# Tuning a minibinder against a Caldivirga DUF2203 protein

The target is a DUF2203 domain-containing protein from Caldivirga: MGRRRRRRTFTVDEANTVINEIRPILGGLMEAYRSGNLATIHEQSMWLIKLSRRLGFMINTRLGIVHFPTLYRGSYRVVLCYRYGEPRVMYWHWIDSHIRMRIRDVKLFGPSGGIKNEEAS

The starting design is a 66-residue minibinder: MSKIEFLDKLFTALQFAENPKEFKKELKKILKKKKNPTKEDLERVFSVLLAMGINKKKAYNWIKKI

The predicted pose of the binder on its target:
């Protein structure tokens, strides 16, 4: 019952769709930080944060790091992780860990958490 | 506190606050460290209050009492 309130999870494909949409804005934001362009930092961070809240991902606008909640082997304590400059979402980690793991099988992440018998349980 | 540092703290608060009450609590802490915020600083605070979903009248009134 209570689990449904915290259930926005992303597949790797869904996360990559978001990254493809926001990558140009992330690039402009990183450049604005390098140049000290306060107006651009403000505007582009606000846009990204508003989108992140609507879609349910998390973003560190200072560092260009994007986290996507996901389900992995029954646990919601996992995020898919993207850092600006990477070609796509390629890493995951436990929420309380800074050690990023390479995504080896995209099917392990998402609404089922890698449970292969979704239909036949 | 530099202008960029101030912005970073505002956006961090906006990103992680679960509700407007916790957000305002974090903003007060940030402004306490800033001390003498400029008009521009307060305009940026107003902007993030709106982004949190606080309406213009409430955001304005909140800033006035700081």
């Amino acid at each position: 019952m209570g689990r449904r309130r915290r259930r926005r999870t992303f597949t790797v494909d869904e996360a990559n769709t978001v990254i493809n949409e926001i990558r140009p804005i992330l690039g402009g934001l990183m450049e604005a930080y390098r140049s000290g362009n306060l107006a651009t930092i403000h505007e582009q961070s606000m846009w990204l944060i508003k989108l992140s809240r609507r879609l349910g991902f998390m973003i560190n606008t200072r560092l260009g790091i994007v986290h996507f909640p996901t389900l992995y082997r029954g646990s919601y304590r996992v995020v898919l992780c993207y850092r600006y400059g990477e070609p796509r979402v390629m890493y995951w980690h436990w929420i309380d860990s800074h050690i990023r793991m390479r995504i080896r099988d995209v099917k392990l992440f998402g609404p089922s958490g890698g449970i292969k018998n979704e239909e036949a349980s | 506190m530099s202008k960029i540092e101030f912005l970073d703290k505002l956006f961090t608060a906006l990103q992680f606050a679960e509700n407007p009450k916790e957000f305002k609590k974090e903003l007060k802490k940030i402004l306490k460290k800033k001390k003498n915020p400029t008009k521009e600083d307060l305009e940026r605070v107003f902007s993030v209050l709106l982004a949190m979903g606080i309406n213009k009248k409430k955001a304005y009134n909140w800033i006035k009492k700081i």

The site is mostly helical. Target helices supply Tyr33, Leu38, Ala39, Ile41, His42, Ser45, Met46, Ile49, Ser52 and Arg53, with Met58 and Ile59 in a strand and Phe57 and Arg62 in loops. The binder meets this surface with its first and third helices.

All structures and effects on binding here are computational predictions, not measurements. Each design makes one replacement in the template, meaning the best binder so far.

## 1. Alanine in place of Phe11

Q: Can a design with alanine in place of Phe11 out-bind the template?

A: No, it is predicted to fall far short. Phe11, in the binder's first helix, rests against target His42, Ser45, Met46 and Ile49. With alanine, no reliable bound arrangement emerges, probably because a methyl group leaves this central patch uncovered.

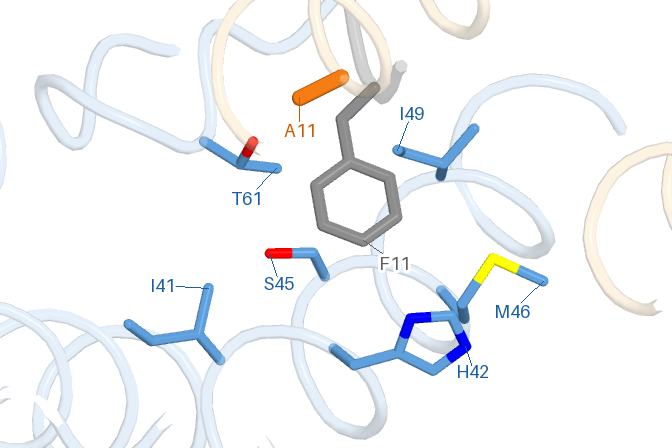
Alanine (orange) in place of Phe11 (gray), laid onto the template's pose, with target residues including His42, Met46 and Ile49 in blue. The close-ups each come from a single predicted structure, whose polar contacts are dashed; the text goes by what most predictions agree on, which may be fewer bonds.

## 2. Tryptophan in place of Val48

Q: Would tryptophan in place of Val48 be expected to raise or lower binding?

A: Lower it, most likely. Val48, in the binder's third helix, makes a nonpolar contact with target Met46. The variant's placement is uncertain, and the indole may be too bulky for the space.

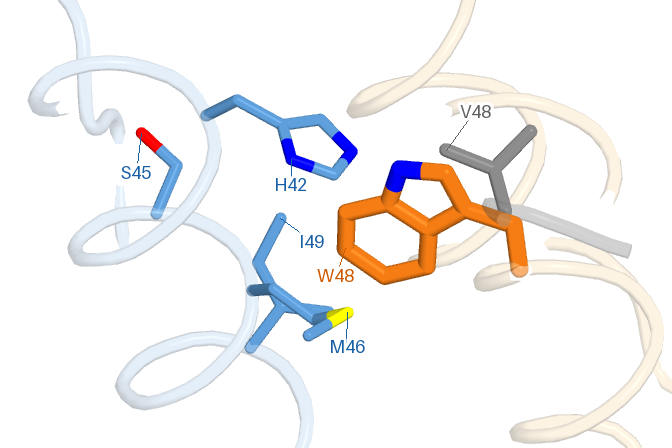
Tryptophan in place of Val48, near target His42, Met46 and Ile49.

## 3. Leucine in place of Gln15

Q: Does leucine in place of Gln15 make the binder bind better?

A: No, predicted binding is far worse. Gln15, in the binder's first helix, lies against target Ile59 and hydrogen-bonds to its backbone. Leucine's side chain cannot make that bond, which may explain why no convincing complex appears.

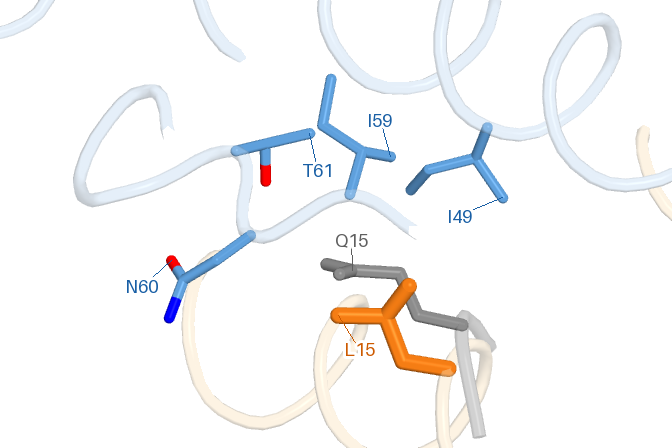
Leucine in place of Gln15, overlaid on the template near target Ile49 and Ile59.

## 4. Threonine in place of Gln15

Q: What does threonine in place of Gln15 do to complex formation?

A: It is predicted to leave it about the same, so the template keeps glutamine. Threonine loses the hydrogen bond and only grazes target Ile49, Arg53 and Ile59. That particular bond therefore seems dispensable, perhaps because a hydroxyl still suits the surroundings.

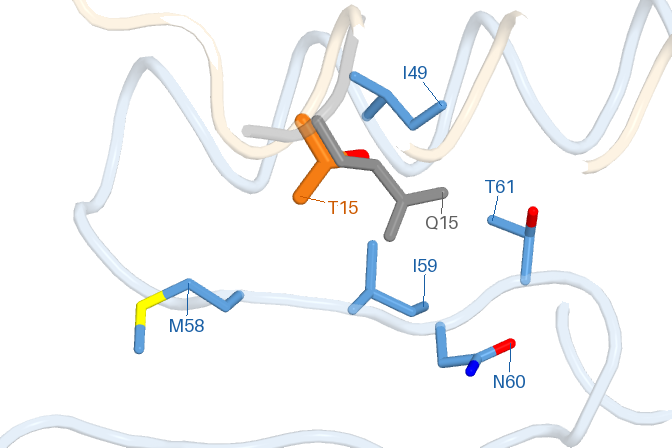
Threonine in place of Gln15, near target Ile49, Met58 and Ile59.

## 5. Glutamate in place of Gln15

Q: Can glutamate in place of Gln15 beat the template?

A: No, it falls far short in the prediction. The contact with target Ile59 gives way to an uncertain placement. Glutamate has glutamine's shape, but its charged carboxylate cannot donate a hydrogen bond and may sit poorly beside backbone carbonyls.

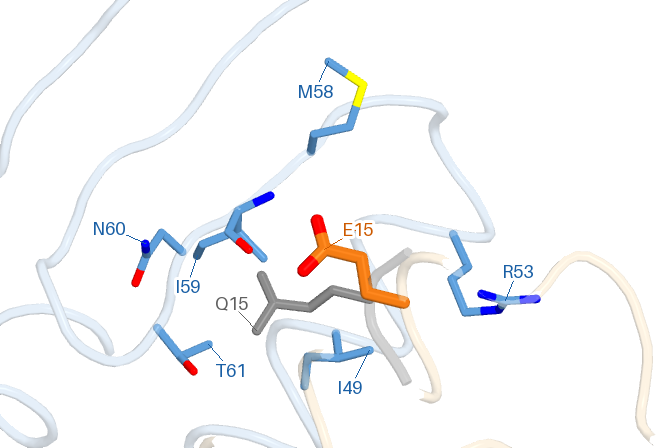
Glutamate in place of Gln15, overlaid on the template near target Arg53 and Ile59.

## 6. Methionine in place of Gln15

Q: Should methionine in place of Gln15 raise or lower binding?

A: It is expected to lower it sharply. Methionine roughly matches glutamine's reach toward target Ile59, yet the binder finds no dependable position. Length and flexibility apparently cannot stand in for a polar tip.

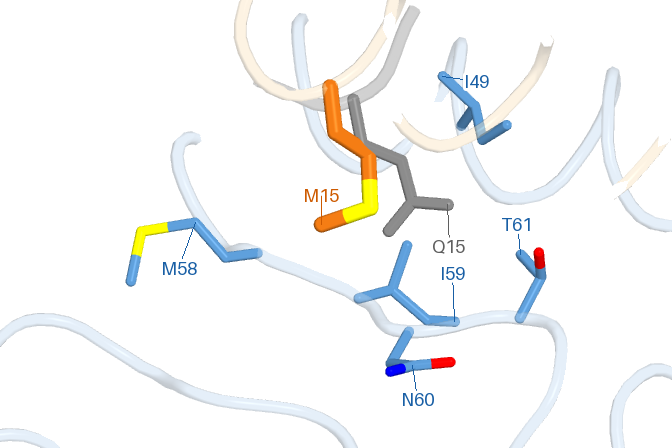
Methionine in place of Gln15, overlaid on the template near target Met58 and Ile59.

## 7. Glutamine in place of Leu14

Q: Does glutamine in place of Leu14 improve binding?

A: No, modelled binding is much worse. Leu14, in the binder's first helix, nestles against target Met46 and Ile49 while its backbone hydrogen-bonds to Arg53. The variant does not dock convincingly, plausibly because burying an amide against nonpolar side chains is costly.

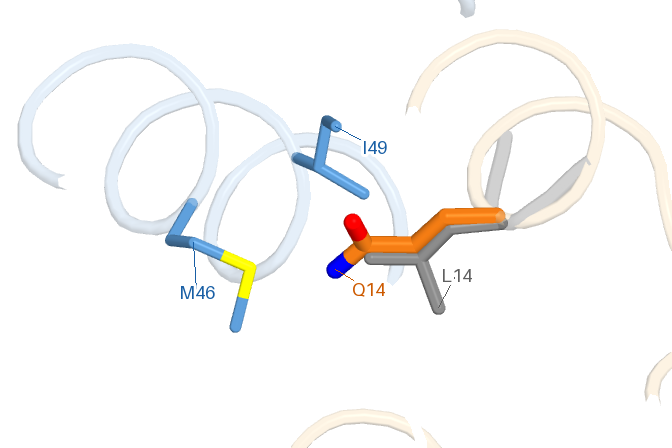
Glutamine in place of Leu14, overlaid on the template near target Met46 and Ile49.

## 8. Valine in place of Gln15

Q: How does valine in place of Gln15 affect complex formation?

A: Complex formation is predicted to be strongly disfavoured. No reliable arrangement succeeds glutamine's contact with target Ile59. Valine resembles the tolerated threonine but has a methyl for the hydroxyl, suggesting that uncharged polarity matters more than shape here.

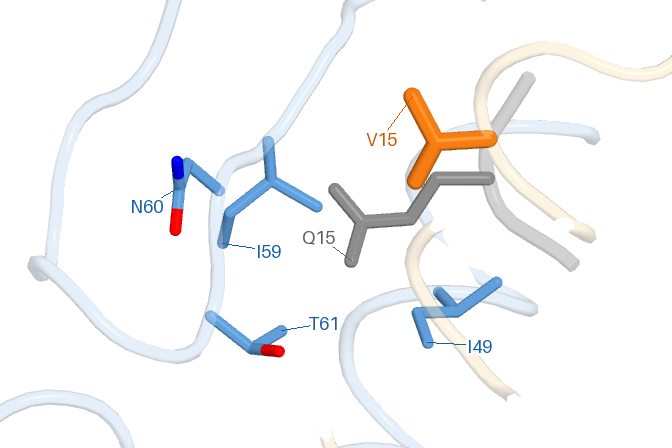
Valine in place of Gln15, overlaid on the template near target Ile49 and Ile59.

## 9. Tryptophan in place of Ala17

Q: Can a design with tryptophan in place of Ala17 out-bind the template?

A: No, it is predicted to trail far behind. Ala17, in the loop after the binder's first helix, just brushes target Arg53. Tryptophan leaves the docking unresolved, possibly by crowding or reshaping this loop.

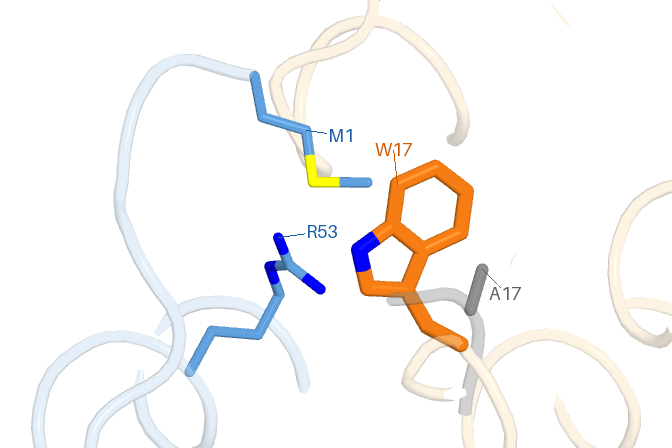
Tryptophan in place of Ala17, near target Met1 and Arg53.

## 10. Lysine in place of Ile4

Q: Would lysine in place of Ile4 raise or lower binding?

A: Lower it greatly, according to the prediction. Ile4, early in the binder's first helix, leans on target Tyr33. Lysine yields no trustworthy complex, probably because it trades compact nonpolar packing for a flexible, charged chain.

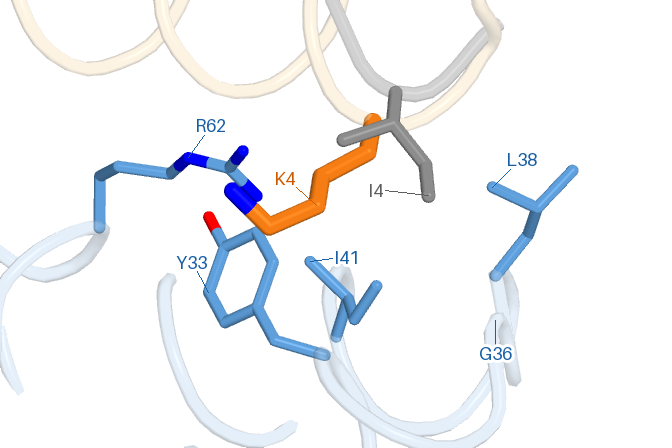
Lysine in place of Ile4, overlaid on the template near target Tyr33, Leu38 and Ile41.

## 11. Tryptophan in place of Phe11

Q: Does tryptophan in place of Phe11 strengthen binding?

A: No, computed binding drops steeply. Phenylalanine fits against target His42, Ser45, Met46 and Ile49, whereas the tryptophan design cannot be placed with confidence. The double ring likely exceeds the room available.

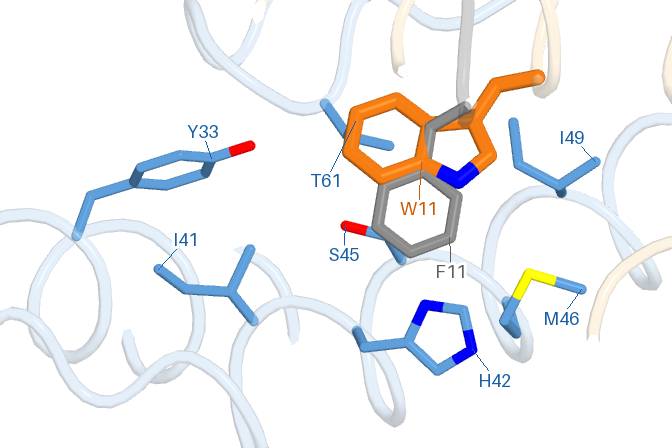
Tryptophan in place of Phe11, near target His42, Ser45, Met46 and Ile49.

## 12. Serine in place of Ala17

Q: What does serine in place of Ala17 do to complex formation?

A: Complex formation is predicted to be favoured, and this design becomes the template. Serine, like alanine, only brushes target Arg53, so the contacts do not explain the gain. A small polar residue may simply suit the binder's loop.

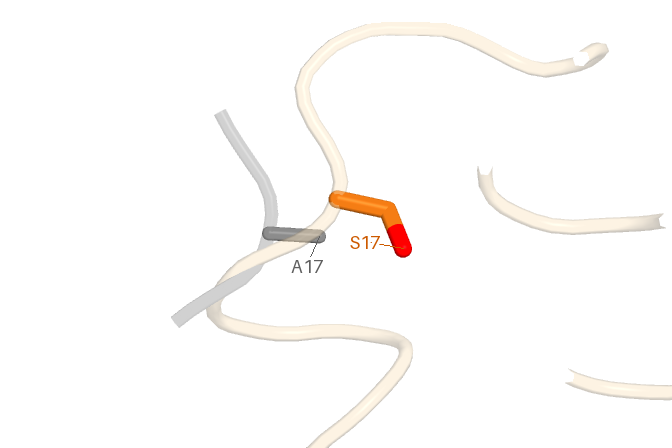
Serine in place of Ala17, with no target residue close enough to be drawn.

## 13. Tyrosine in place of Glu5

Q: Can tyrosine in place of Glu5 improve on the template, which now carries Ser17?

A: No, it is predicted to fall short. Neither residue keeps a consistent contact with the target from this first-helix position, so the interface offers no explanation. Glutamate might help stabilize the lysine-rich binder itself.

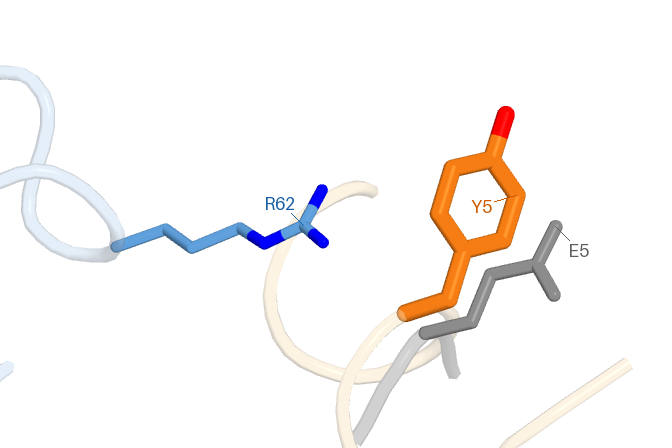
Tyrosine in place of Glu5, near target Arg62.

## 14. Valine in place of Phe11

Q: Would valine in place of Phe11 be expected to raise or lower binding?

A: Lower it, most likely. Valine still meets target Ser45 and Ile49 but loses phenylalanine's contacts with His42 and Met46. It seems too short to span the patch.

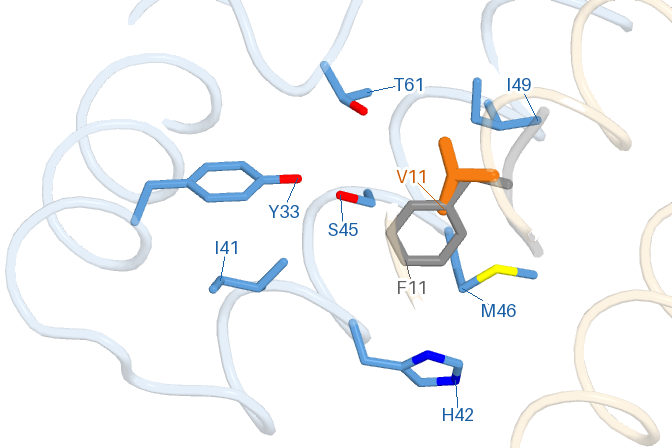
Valine in place of Phe11, near target His42, Ser45, Met46 and Ile49.

## 15. Isoleucine in place of Phe16

Q: Does isoleucine in place of Phe16 make the binder bind better?

A: No, predicted binding is far weaker. Phe16 ends the binder's first helix and has no lasting target contact in the template, yet isoleucine leaves the complex ill-defined. The contacts give no reason, though the ring may support the binder's fold.

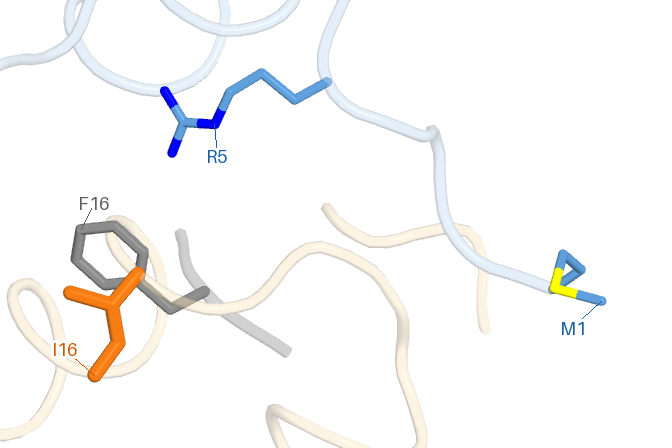
Isoleucine in place of Phe16, near target Met1 and Arg5.

## 16. Glutamine in place of Ile4

Q: How does glutamine in place of Ile4 affect complex formation?

A: It is predicted to disfavour it strongly. In this template, Ile4 touches target Tyr33 and Ile41, while glutamine gives no dependable docking. Together with the lysine result, this points to lost nonpolar packing more than to charge alone.

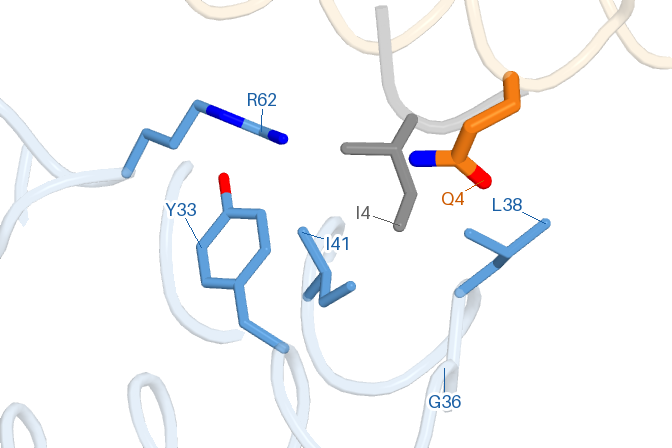
Glutamine in place of Ile4, near target Tyr33, Leu38 and Ile41.

## 17. Methionine in place of Asp8

Q: Can a design with methionine in place of Asp8 out-bind the template?

A: No, it is computed to fall far short. Asp8, in the binder's first helix, sits against target Tyr33 and Arg62, hydrogen-bonding to the tyrosine and forming a salt bridge with the arginine. Methionine lacks the carboxylate, which probably explains its uncertain placement.

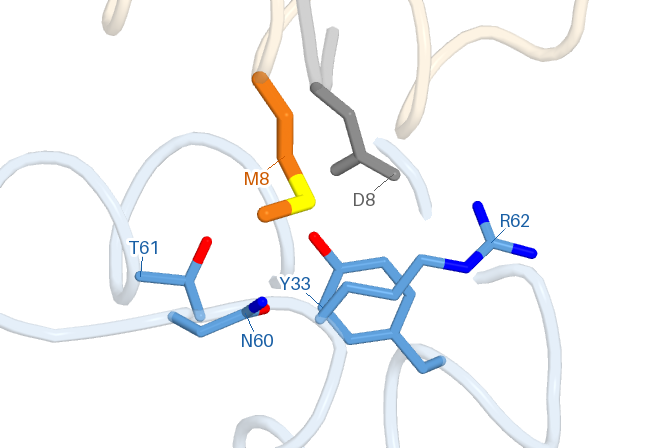
Methionine in place of Asp8, overlaid on the template near target Tyr33 and Arg62.

## 18. Histidine in place of Phe11

Q: Would histidine in place of Phe11 raise or lower binding?

A: It is predicted to raise it greatly, and this design becomes the template. Histidine keeps the packing against target His42, Ser45 and Ile49, exchanges Met46 for Ile41, and adds a hydrogen bond to His42. Binder Gln15 also gains contact with target Ile49 and a backbone hydrogen bond to Arg53. The likely lesson is that a single ring fits where alanine and valine are too small and tryptophan too large, and that a polar ring better matches this partly polar patch.

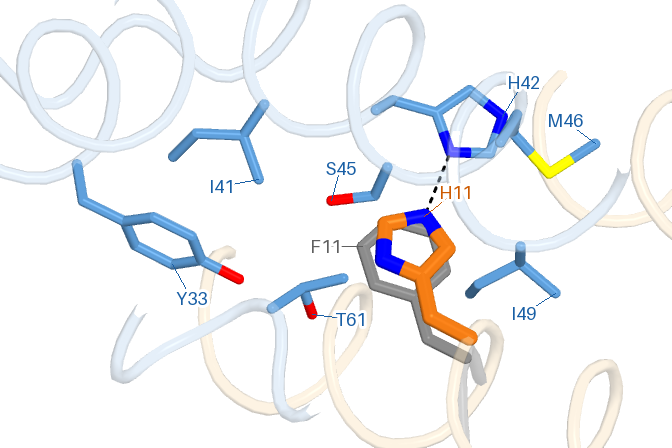
Histidine in place of Phe11, near target Ile41, His42, Ser45 and Ile49.

## 19. Tyrosine in place of Ser47

Q: Does tyrosine in place of Ser47 improve binding?

A: No, modelled binding is worse. Ser47, in the binder's third helix, hydrogen-bonds to target His42, whereas tyrosine lies against Met46. Binder Arg44 gains a backbone hydrogen bond to His42, but the new contacts apparently do not repay the loss of serine's.

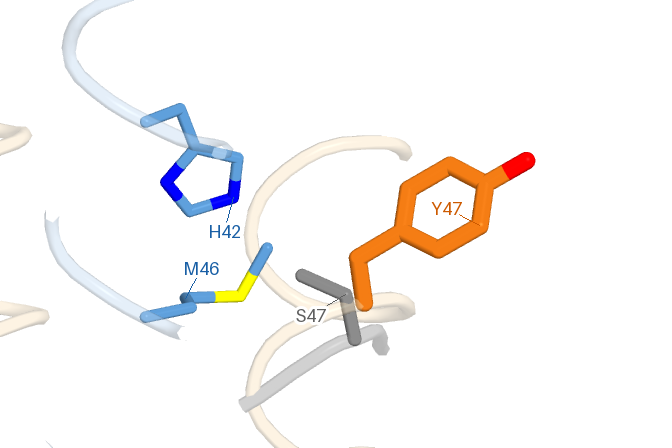
Tyrosine in place of Ser47, near target His42 and Met46.

## What this target wants

The best design carries histidine in place of Phe11 and serine in place of Ala17, and its predicted binding is far better than that of the starting design.

Its sequence is: MSKIEFLDKLHTALQFSENPKEFKKELKKILKKKKNPTKEDLERVFSVLLAMGINKKKAYNWIKKI

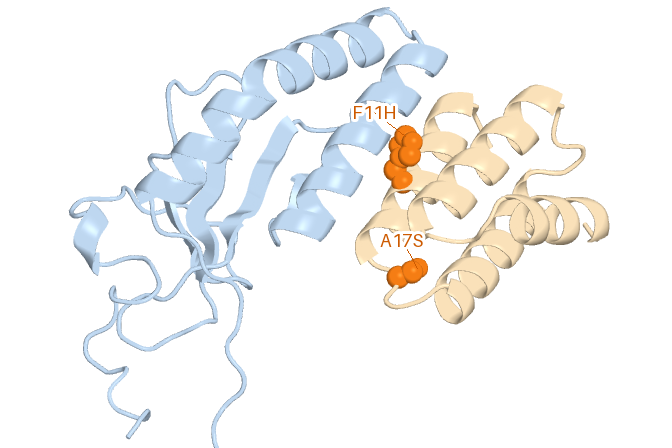
The final complex, with the target pale blue, the binder pale orange, and the His11 and Ser17 side chains as orange spheres.

In this confidently modelled interface, the binder's first helix carries most of the contact. The predictions favour histidine at position 11, covering target Ile41, Ser45 and Ile49 while hydrogen-bonding to His42. Around it they favour nonpolar side chains, with Ile4 against target Tyr33, Leu38 and Ile41, and Leu14 against target Met46 and Ile49. Binder Lys3, Leu7 and Arg44 also touch target Leu38 but remain untested.

Among polar residues, the predictions favour Asp8, paired with target Tyr33 and Arg62, and uncharged glutamine or threonine at position 15. They also favour keeping Phe16 and placing serine at 17. In the final complex, Phe16 reaches target Met58 and the backbone of Ser17 bonds to target Arg53. On the third helix, compact residues are preferred, with Ser47 facing target His42 and Val48 facing target Met46.

The predictions argue against polar replacements at binder positions 4 and 14, nonpolar or acidic ones at 15, and giving up the acidic residues at 5 and 8. They likewise discourage undersized or oversized side chains at 11, and bulky aromatics at 17, 47 and 48.